The starting design is a 69-residue minibinder that lays three strands, a helix and a loop against a PTS EIIA type-1 domain-containing protein from Bacillota. All structures here are computational predictions, and each outcome is calculated from the modelled interface rather than measured.

Target sequence: MSIFKKFIDKIQDEKKENGDIFAPMDGMVISLKEIEDGVFSEGMLGKGCGMKPSLGEVYAPFDGEVMLITPTKHAIALKNKEGIELLIHVGIDTVKMNGKGFQPLVKEGERVRCGQPIMTFSISEIEEAGYATTTAIIVTNSEKFPNEFVLIKGKRKRQENIMHIS

Starting design: MIEELKNKEFKVAFPPGRAEGGKYLVYVRDLDNNWYLIRVTKKQLRFLRDKYGFSPEGKFLLKDVLKVQ

Folding the sequences together gives this model.
Amino acid sequence: MSIFKKFIDKIQDEKKENGDIFAPMDGMVISLKEIEDGVFSEGMLGKGCGMKPSLGEVYAPFDGEVMLITPTKHAIALKNKEGIELLIHVGIDTVKMNGKGFQPLVKEGERVRCGQPIMTFSISEIEEAGYATTTAIIVTNSEKFPNEFVLIKGKRKRQENIMHIS
Amino acid sequence: MIEELKNKEFKVAFPPGRAEGGKYLVYVRDLDNNWYLIRVTKKQLRFLRDKYGFSPEGKFLLKDVLKVQ
């Protein structure tokens, strides 16, 4: 990839487009396969990526609506106006924490704006319980968007572009 | 209890993690918004995803999932 194309791509990354999904946390974006959990990593729930958080906060990845918060508070699903359904699942096997260390900041049915805080979690409590904080970010209806999937790996901050699907 | 659940309609399925014996845990929610955590095989999990989706708007009968072998 030429230096010119990289520069153009970086400028376009700041422009909000249909199908864009923004970082819901500060941290390291990894491929879906790199989650290595055997479920998310095999694509069983849809296309997506992983993210290793550097901070215990989750932000809305786009303008949309909160569709669901699991009873154990470790996962939240959102939908935007394009119909993209995104699952953010904090940690691996963290359902077993029974809600300890997780605090939703929003309710089911609530409308949210890109970059709005939607959940906090305790990195230390998750790690002390023996679980990874590796987070799955999955388009659960990705079969409805078969044309393009683009992932931006590496260090990202909240509200920076990480995925595009169409 | 199991017979009662088999004929019950559920509208949400999320696989929150792995279970013992090569099975998977899946959250389901009935039409009254009660949550249940059920154990399914890998084939049942894939059937659920492929047929009904893991969308909060999807609906299914538990017996249709449990029939998958």

From the binder's strands, Phe14, Tyr27 and Trp35 cover a largely nonpolar surface that includes target Leu68, Pro71 and Val95. The binder's second helix rests on target Met44, and the following loop reaches target Met67 and Glu85. Binder Arg18, Arg29, Lys42 and Glu57 form salt bridges with target Asp93, Glu108, Glu42 and Lys79, respectively. Each variant is made from, and compared with, the best design so far, called the reference.

## Variant 1: P16Y

The edit P16Y, in the binder's first strand, leaves predicted binding essentially unchanged. Proline only grazes target His89, whereas tyrosine hydrogen-bonds to target Asp37, lies against Val39 and Phe40, and bonds to His89 through its backbone. These added contacts bring no net benefit, perhaps because accommodating the large ring has a cost of its own. The starting design remains the reference.

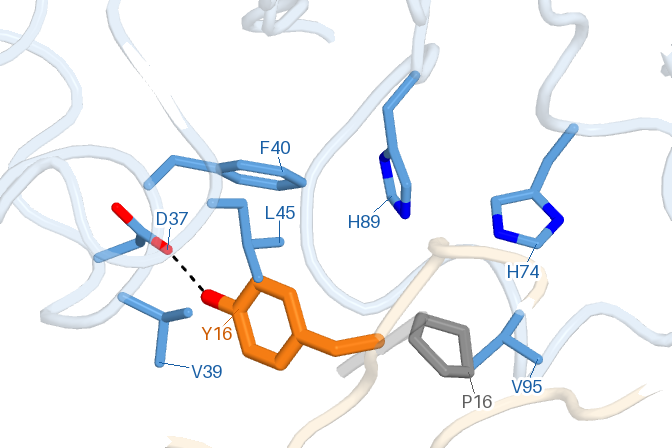
P16Y is shown with the old side chain in gray, the new one in orange, and target residues including Asp37, Val39, Phe40 and His89 in blue. Each close-up shows one of several predicted models, with close polar atoms joined by dashes; some don't hold up in repeat predictions, and the text doesn't count them.

## Variant 2: F14I and P56Q

With F14I in the first strand and P56Q in the loop, predicted binding is greatly improved. Isoleucine keeps the phenylalanine's contact with target Leu68 and exchanges Ala77 for Leu87, placing a branched aliphatic group among leucines. Glutamine stays against target Met67, leaves Leu68, and meets Glu85 through packing and a backbone hydrogen bond. Unlike proline, it has a backbone NH to donate.

Elsewhere, binder Val12 gains contact with target Leu68. Either edit could account for the improvement, and both pass into the new reference.

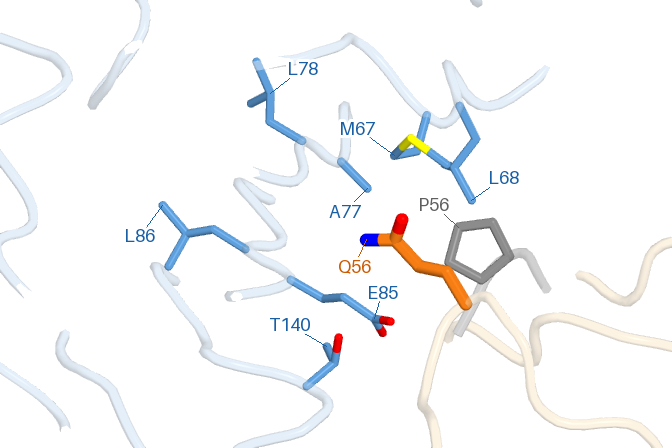
The P56Q edit is shown with target Met67, Leu68, Ala77 and Glu85.

## Variant 3: R18M and L25M

Pairing R18M in the first strand with L25M in the second sharply reduces predicted binding. Binder Arg18 has a salt bridge to target Asp93 and backbone hydrogen bonds to Asp93 and Lys96; methionine lies on the same patch without these polar links. Binder Leu25 brushes target Val95 and Lys96, while its replacement finds no lasting contact. This variant alone cannot divide the loss between the edits, and neither is kept.

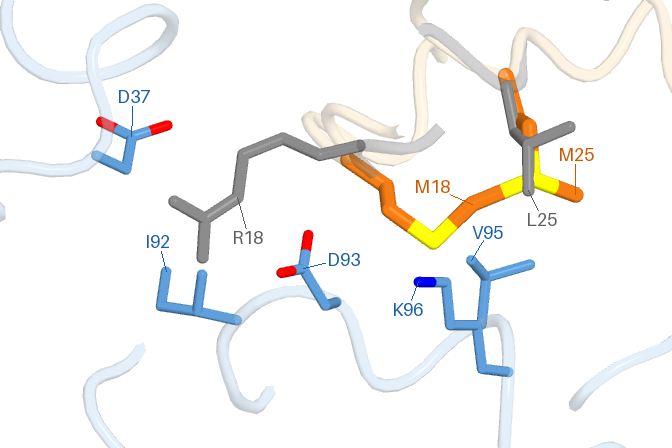
R18M and L25M appear beside target Asp93, Val95 and Lys96.

## Variant 4: L25Y

L25Y strongly reduces predicted binding. Tyrosine gives up the leucine's light contact with target Val95 and Lys96. Other binder residues are affected too: Arg18 loses its backbone hydrogen bond to target Lys96, and Tyr27 its packing against target Thr70. This suggests that leucine helps position its neighbours in a way the aromatic ring cannot. The reference keeps Leu25.

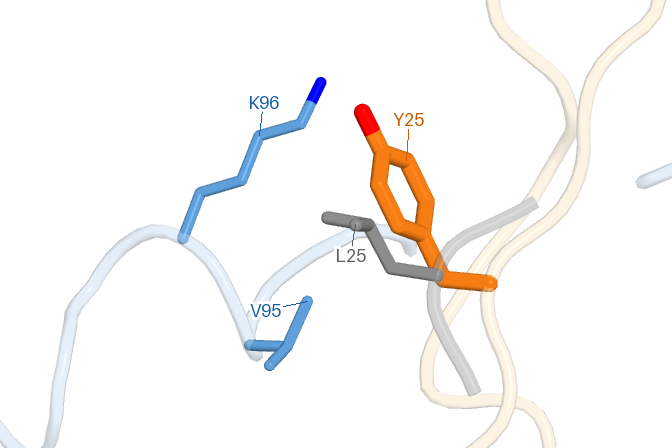
L25Y is drawn with target Val95 and Lys96.

## Variant 5: L25W

With L25W, predicted binding is markedly reduced. For all its size, tryptophan only skims target Lys96. Binder Ile14 and Trp35 gain contact with target Thr70, but binder Tyr27 loses its hydrogen bond to target Thr72, and binder Arg18 no longer rests against target Asp93. Extra bulk here seems to unsettle the surrounding interface, and the edit is set aside.

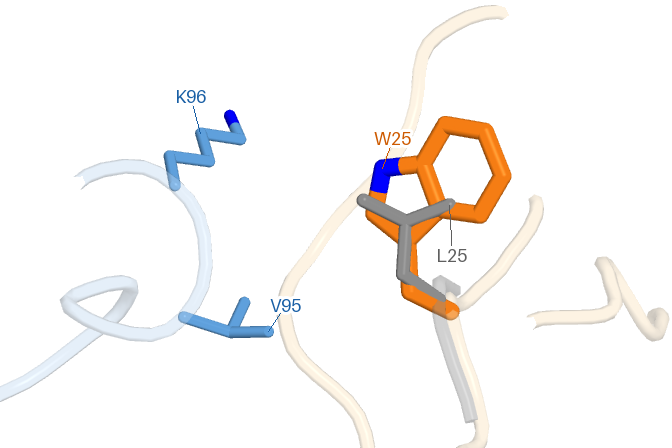
Target Val95 and Lys96 accompany L25W in this close-up.

## Variant 6: R29Q

The second-strand edit R29Q reduces predicted binding by a wide margin. Arginine forms a salt bridge with target Glu108, whereas the shorter, neutral glutamine has no persistent partner. With no other contact changing, loss of the charge pair is the likeliest cause. Arg29 stays in the binder.

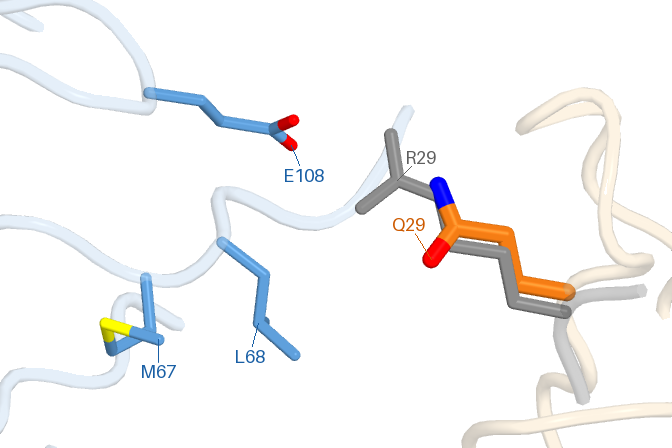
R29Q is shown with target Met67, Leu68 and Glu108.

## Variant 7: R29I

Predicted binding is greatly reduced by R29I. The salt bridge to target Glu108 gives way to a glancing contact with target Leu68, and binder Lys42 loses its hydrogen bond to the backbone of target Gly38. Polar and nonpolar replacements both fare poorly, which points to a need for arginine's charge and reach. The reference stands.

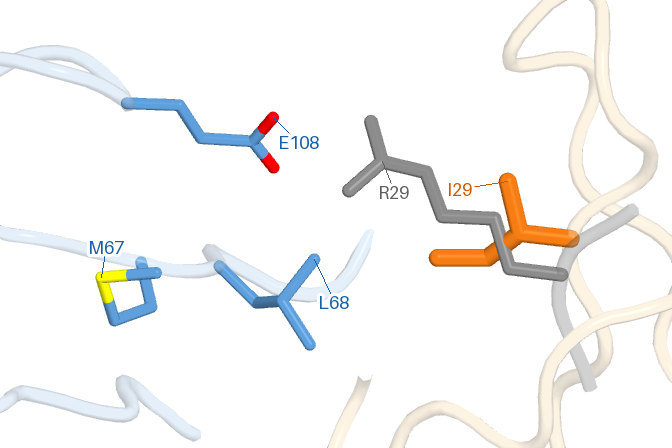
R29I appears alongside target Met67, Leu68 and Glu108.

## Variant 8: V12T

V12T, in the first strand, reduces predicted binding. Valine sits against target Leu68, while threonine hardly reaches it. The two side chains have nearly the same shape, but threonine carries a hydroxyl in place of a methyl group, probably a poorer match for a leucine surface that offers no hydrogen bond. Valine is retained.

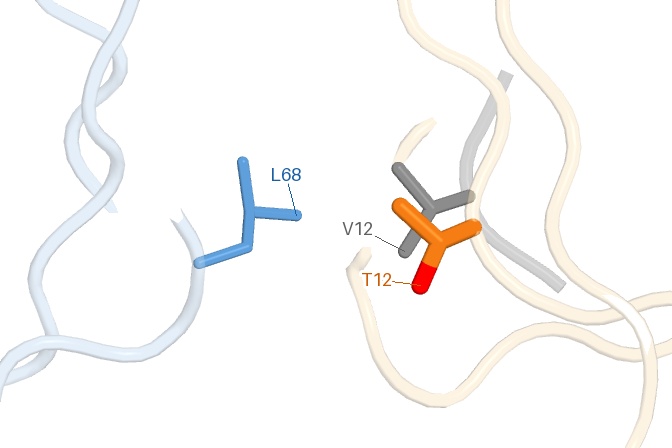
V12T is drawn next to target Leu68.

## Variant 9: R18V

With R18V, predicted binding is sharply reduced. Valine still touches target Asp93, but the salt bridge disappears, as do the backbone hydrogen bonds to target Asp93 and Lys96. Methionine loses the same interactions in variant 3, and here there is no second edit to share the responsibility. This charged patch appears to suit a long, polar partner, and the reference keeps arginine.

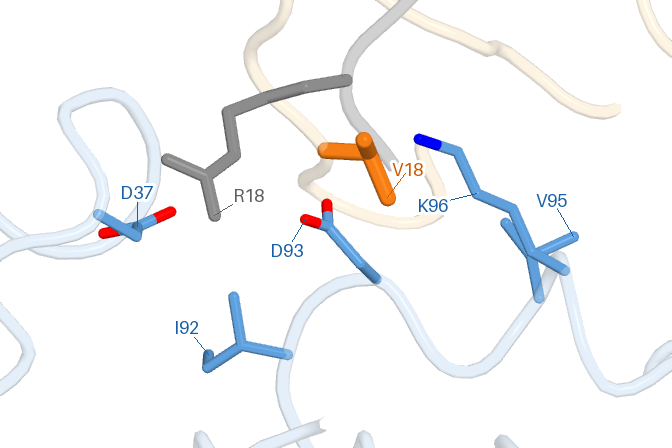
R18V is shown among target Asp37, Asp93, Val95 and Lys96.

## Variant 10: V40L

The third-strand edit V40L improves predicted binding. Neither valine nor leucine makes sustained contact with the target, so direct contacts do not explain the gain. The larger side chain may adjust packing within the binder. Binder Pro16, Tyr27 and Trp35 gain contact with target Phe40, His74 and Thr70, respectively, although the proline lets go of target His89 and Val95. This variant becomes the reference.

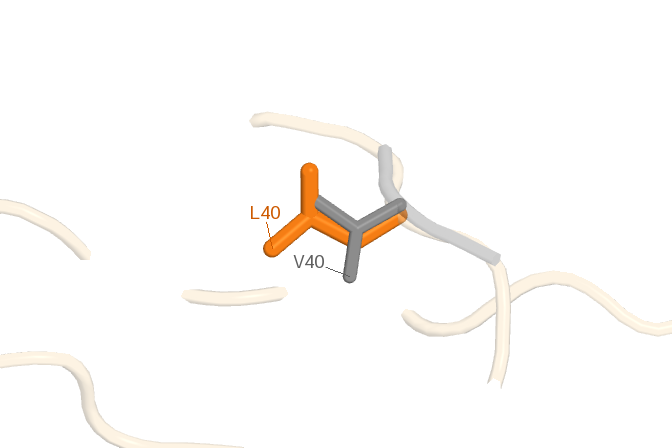
V40L is shown with no target residue near enough to be drawn.

## Variant 11: Y27H

After Y27H in the second strand, predicted binding is about the same. Tyrosine hydrogen-bonds to target Thr72 and spreads over Thr70, Pro71, His74 and Val95. The smaller histidine simply rests against target Pro71 and Thr72, while binder Leu25 picks up contact with target Val95. A ring over the target's proline may be enough here, without the hydrogen bond. The edit is not carried forward.

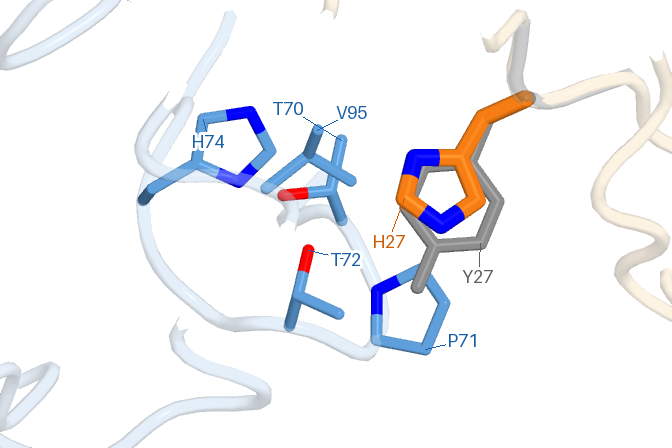
Y27H appears with target Thr70, Pro71, Thr72, His74 and Val95.

## Variant 12: P16T

Predicted binding is improved by P16T. In the reference, proline lies against target Val39 and Phe40. Threonine instead hydrogen-bonds to target His74 and His89, adds a backbone bond to His89 and packs against Val95, while binder Pro15 takes over contact with target Val39. A compact, branched side chain plausibly fits beside the histidines better than proline does. The edit enters the reference.

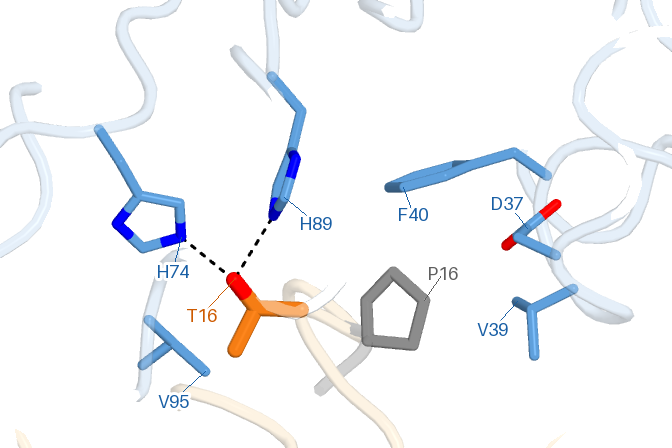
P16T is shown with target Val39, Phe40, His74, His89 and Val95.

## Variant 13: R49K

R49K, in the second helix, leaves predicted binding effectively unchanged. Lysine leans on target Met44 as arginine does, presumably because both offer a long aliphatic stem. Binder Leu37 and Arg46 lose contact with target Val95 and Met44, respectively, at no evident cost. The reference retains arginine.

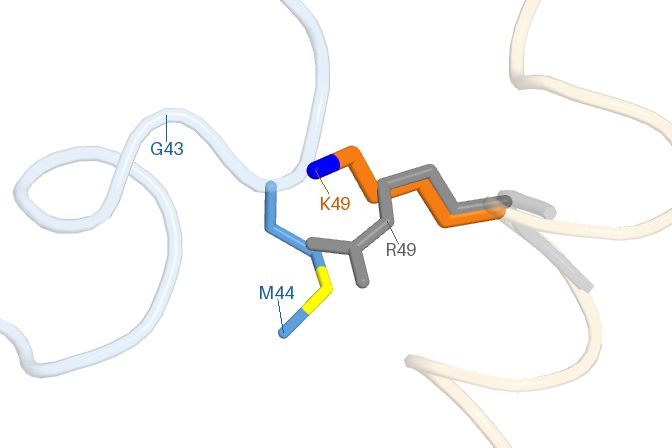
R49K is drawn beside target Gly43 and Met44.

## Variant 14: I14T and F54S

Together, I14T in the first strand and F54S in the loop greatly reduce predicted binding. Threonine keeps the isoleucine's contact with target Leu87 but loses Leu68. Serine abandons the phenylalanine's place on target Met44 and Leu45, instead touching target Thr140 and hydrogen-bonding to its backbone. Both edits withdraw nonpolar surface from hydrophobic patches, and the new bond apparently cannot compensate. Their separate shares are unknown, and both are dropped.

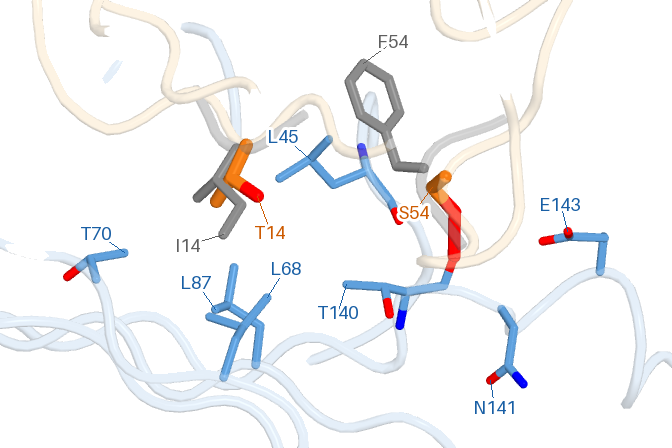
I14T and F54S are shown with target Leu45, Leu68, Leu87 and Thr140.

## Variant 15: G58F

The loop edit G58F makes no appreciable difference to predicted binding. Glycine has no regular contact with the target, and phenylalanine merely grazes target Glu143. Binder Glu57 gains a salt bridge to target Lys144, while binder Arg18 loses its salt bridge and packing with target Asp93. These shifts may offset each other, or that bridge may be only part of the arginine's value. Glycine stays.

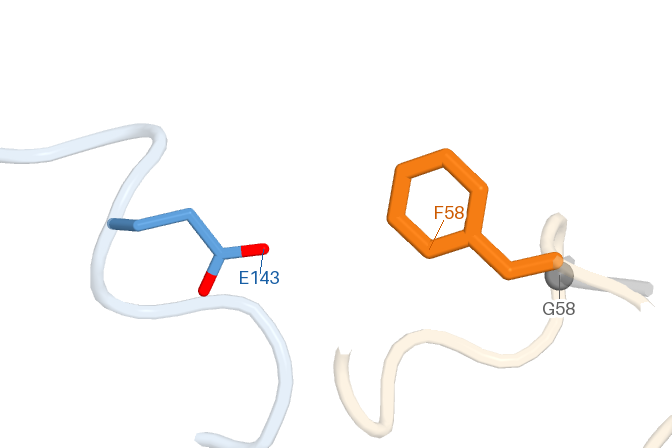
G58F appears near target Glu143.

## Variant 16: T16V

With T16V, predicted binding is essentially unchanged. Valine packs against target His74 and Val95 but makes none of the threonine's hydrogen bonds to target His74 and His89. The gain in variant 12 may therefore owe more to the small, branched shape these residues share, or to the removal of proline, than to the hydroxyl. Threonine remains in the reference.

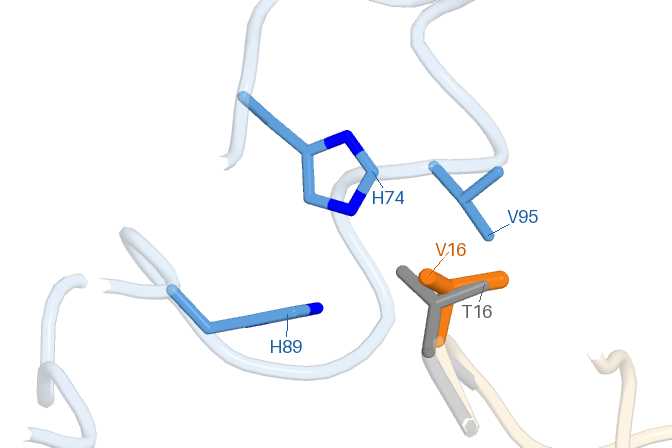
T16V is drawn with target His74, His89 and Val95.

## Variant 17: R49Y

Predicted binding holds about level with R49Y. Tyrosine preserves the arginine's contact with target Met44 and extends to Leu45, so a positive charge seems unnecessary here. Farther away, binder Thr16 loses its side-chain hydrogen bonds to target His74 and His89 and gains a backbone bond with target Asp93. The rearrangement brings no net advantage and the edit is not adopted.

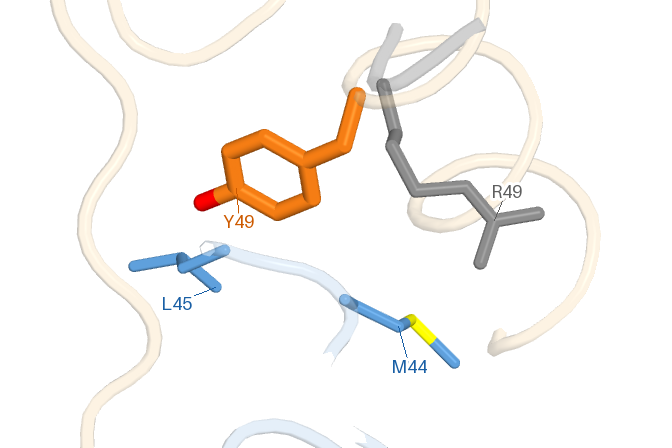
R49Y is shown beside target Met44 and Leu45.

## Variant 18: K42R

The second-helix edit K42R leaves predicted binding much as it is. Arginine reproduces the lysine's salt bridge to target Glu42, its hydrogen bond to the backbone of Gly38 and its packing against Met44. Either long, positive side chain appears to serve, and lysine is kept.

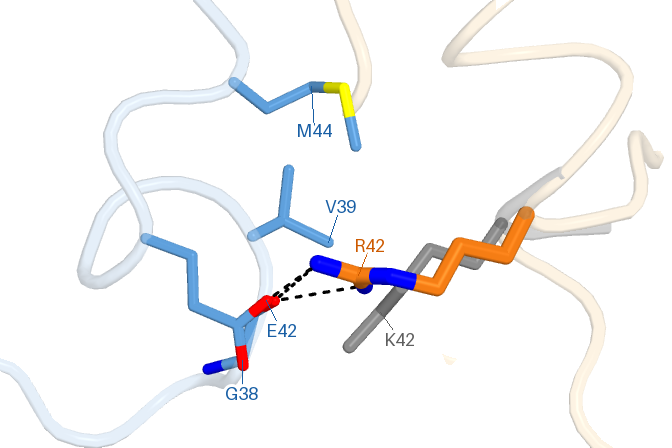
K42R appears with target Gly38, Val39, Glu42 and Met44.

## The final design and the target's preferences

The best design overall is variant 12, which carries F14I, P16T, V40L and P56Q. Its predicted binding is greatly improved over the start, and its interface is modelled with confidence.

Final design: MIEELKNKEFKVAIPTGRAEGGKYLVYVRDLDNNWYLIRLTKKQLRFLRDKYGFSQEGKFLLKDVLKVQ

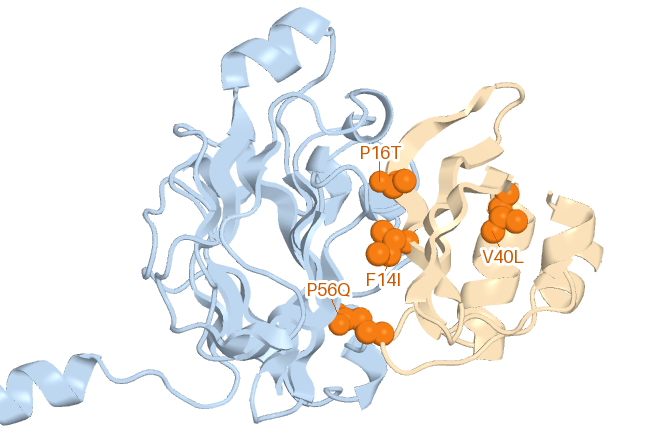
The whole final complex shows the target in pale blue and the binder in pale orange, with side chains that differ from the start as orange spheres.

The predictions favor nonpolar cover for the target's hydrophobic patches: binder Val12, Ile14 and Trp35 around target Leu68, and binder Phe54 over target Met44 and Leu45. Small polar replacements are disfavored at position 12, and at 14 and 54 when made together. Binder Ile14 and Gln56 are favored as a pair, with the latter offering its backbone to target Glu85.

Around these patches, the predictions favor arginine at binder positions 18 and 29, facing target Asp93 and Glu108, and argue against neutral replacements. Binder position 16 does best with a small, branched residue, threonine or valine, beside target His74 and Val95. Leucine is preferred at binder positions 25 and 40 despite little or no direct contact, and large aromatic rings at 25 are best avoided.

Other binder positions allow more choice. Predicted binding is similar with tyrosine or histidine at 27, lysine or arginine at 42, glycine or phenylalanine at 58, and arginine, lysine or tyrosine at 49, each of these last three being long enough to rest on target Met44.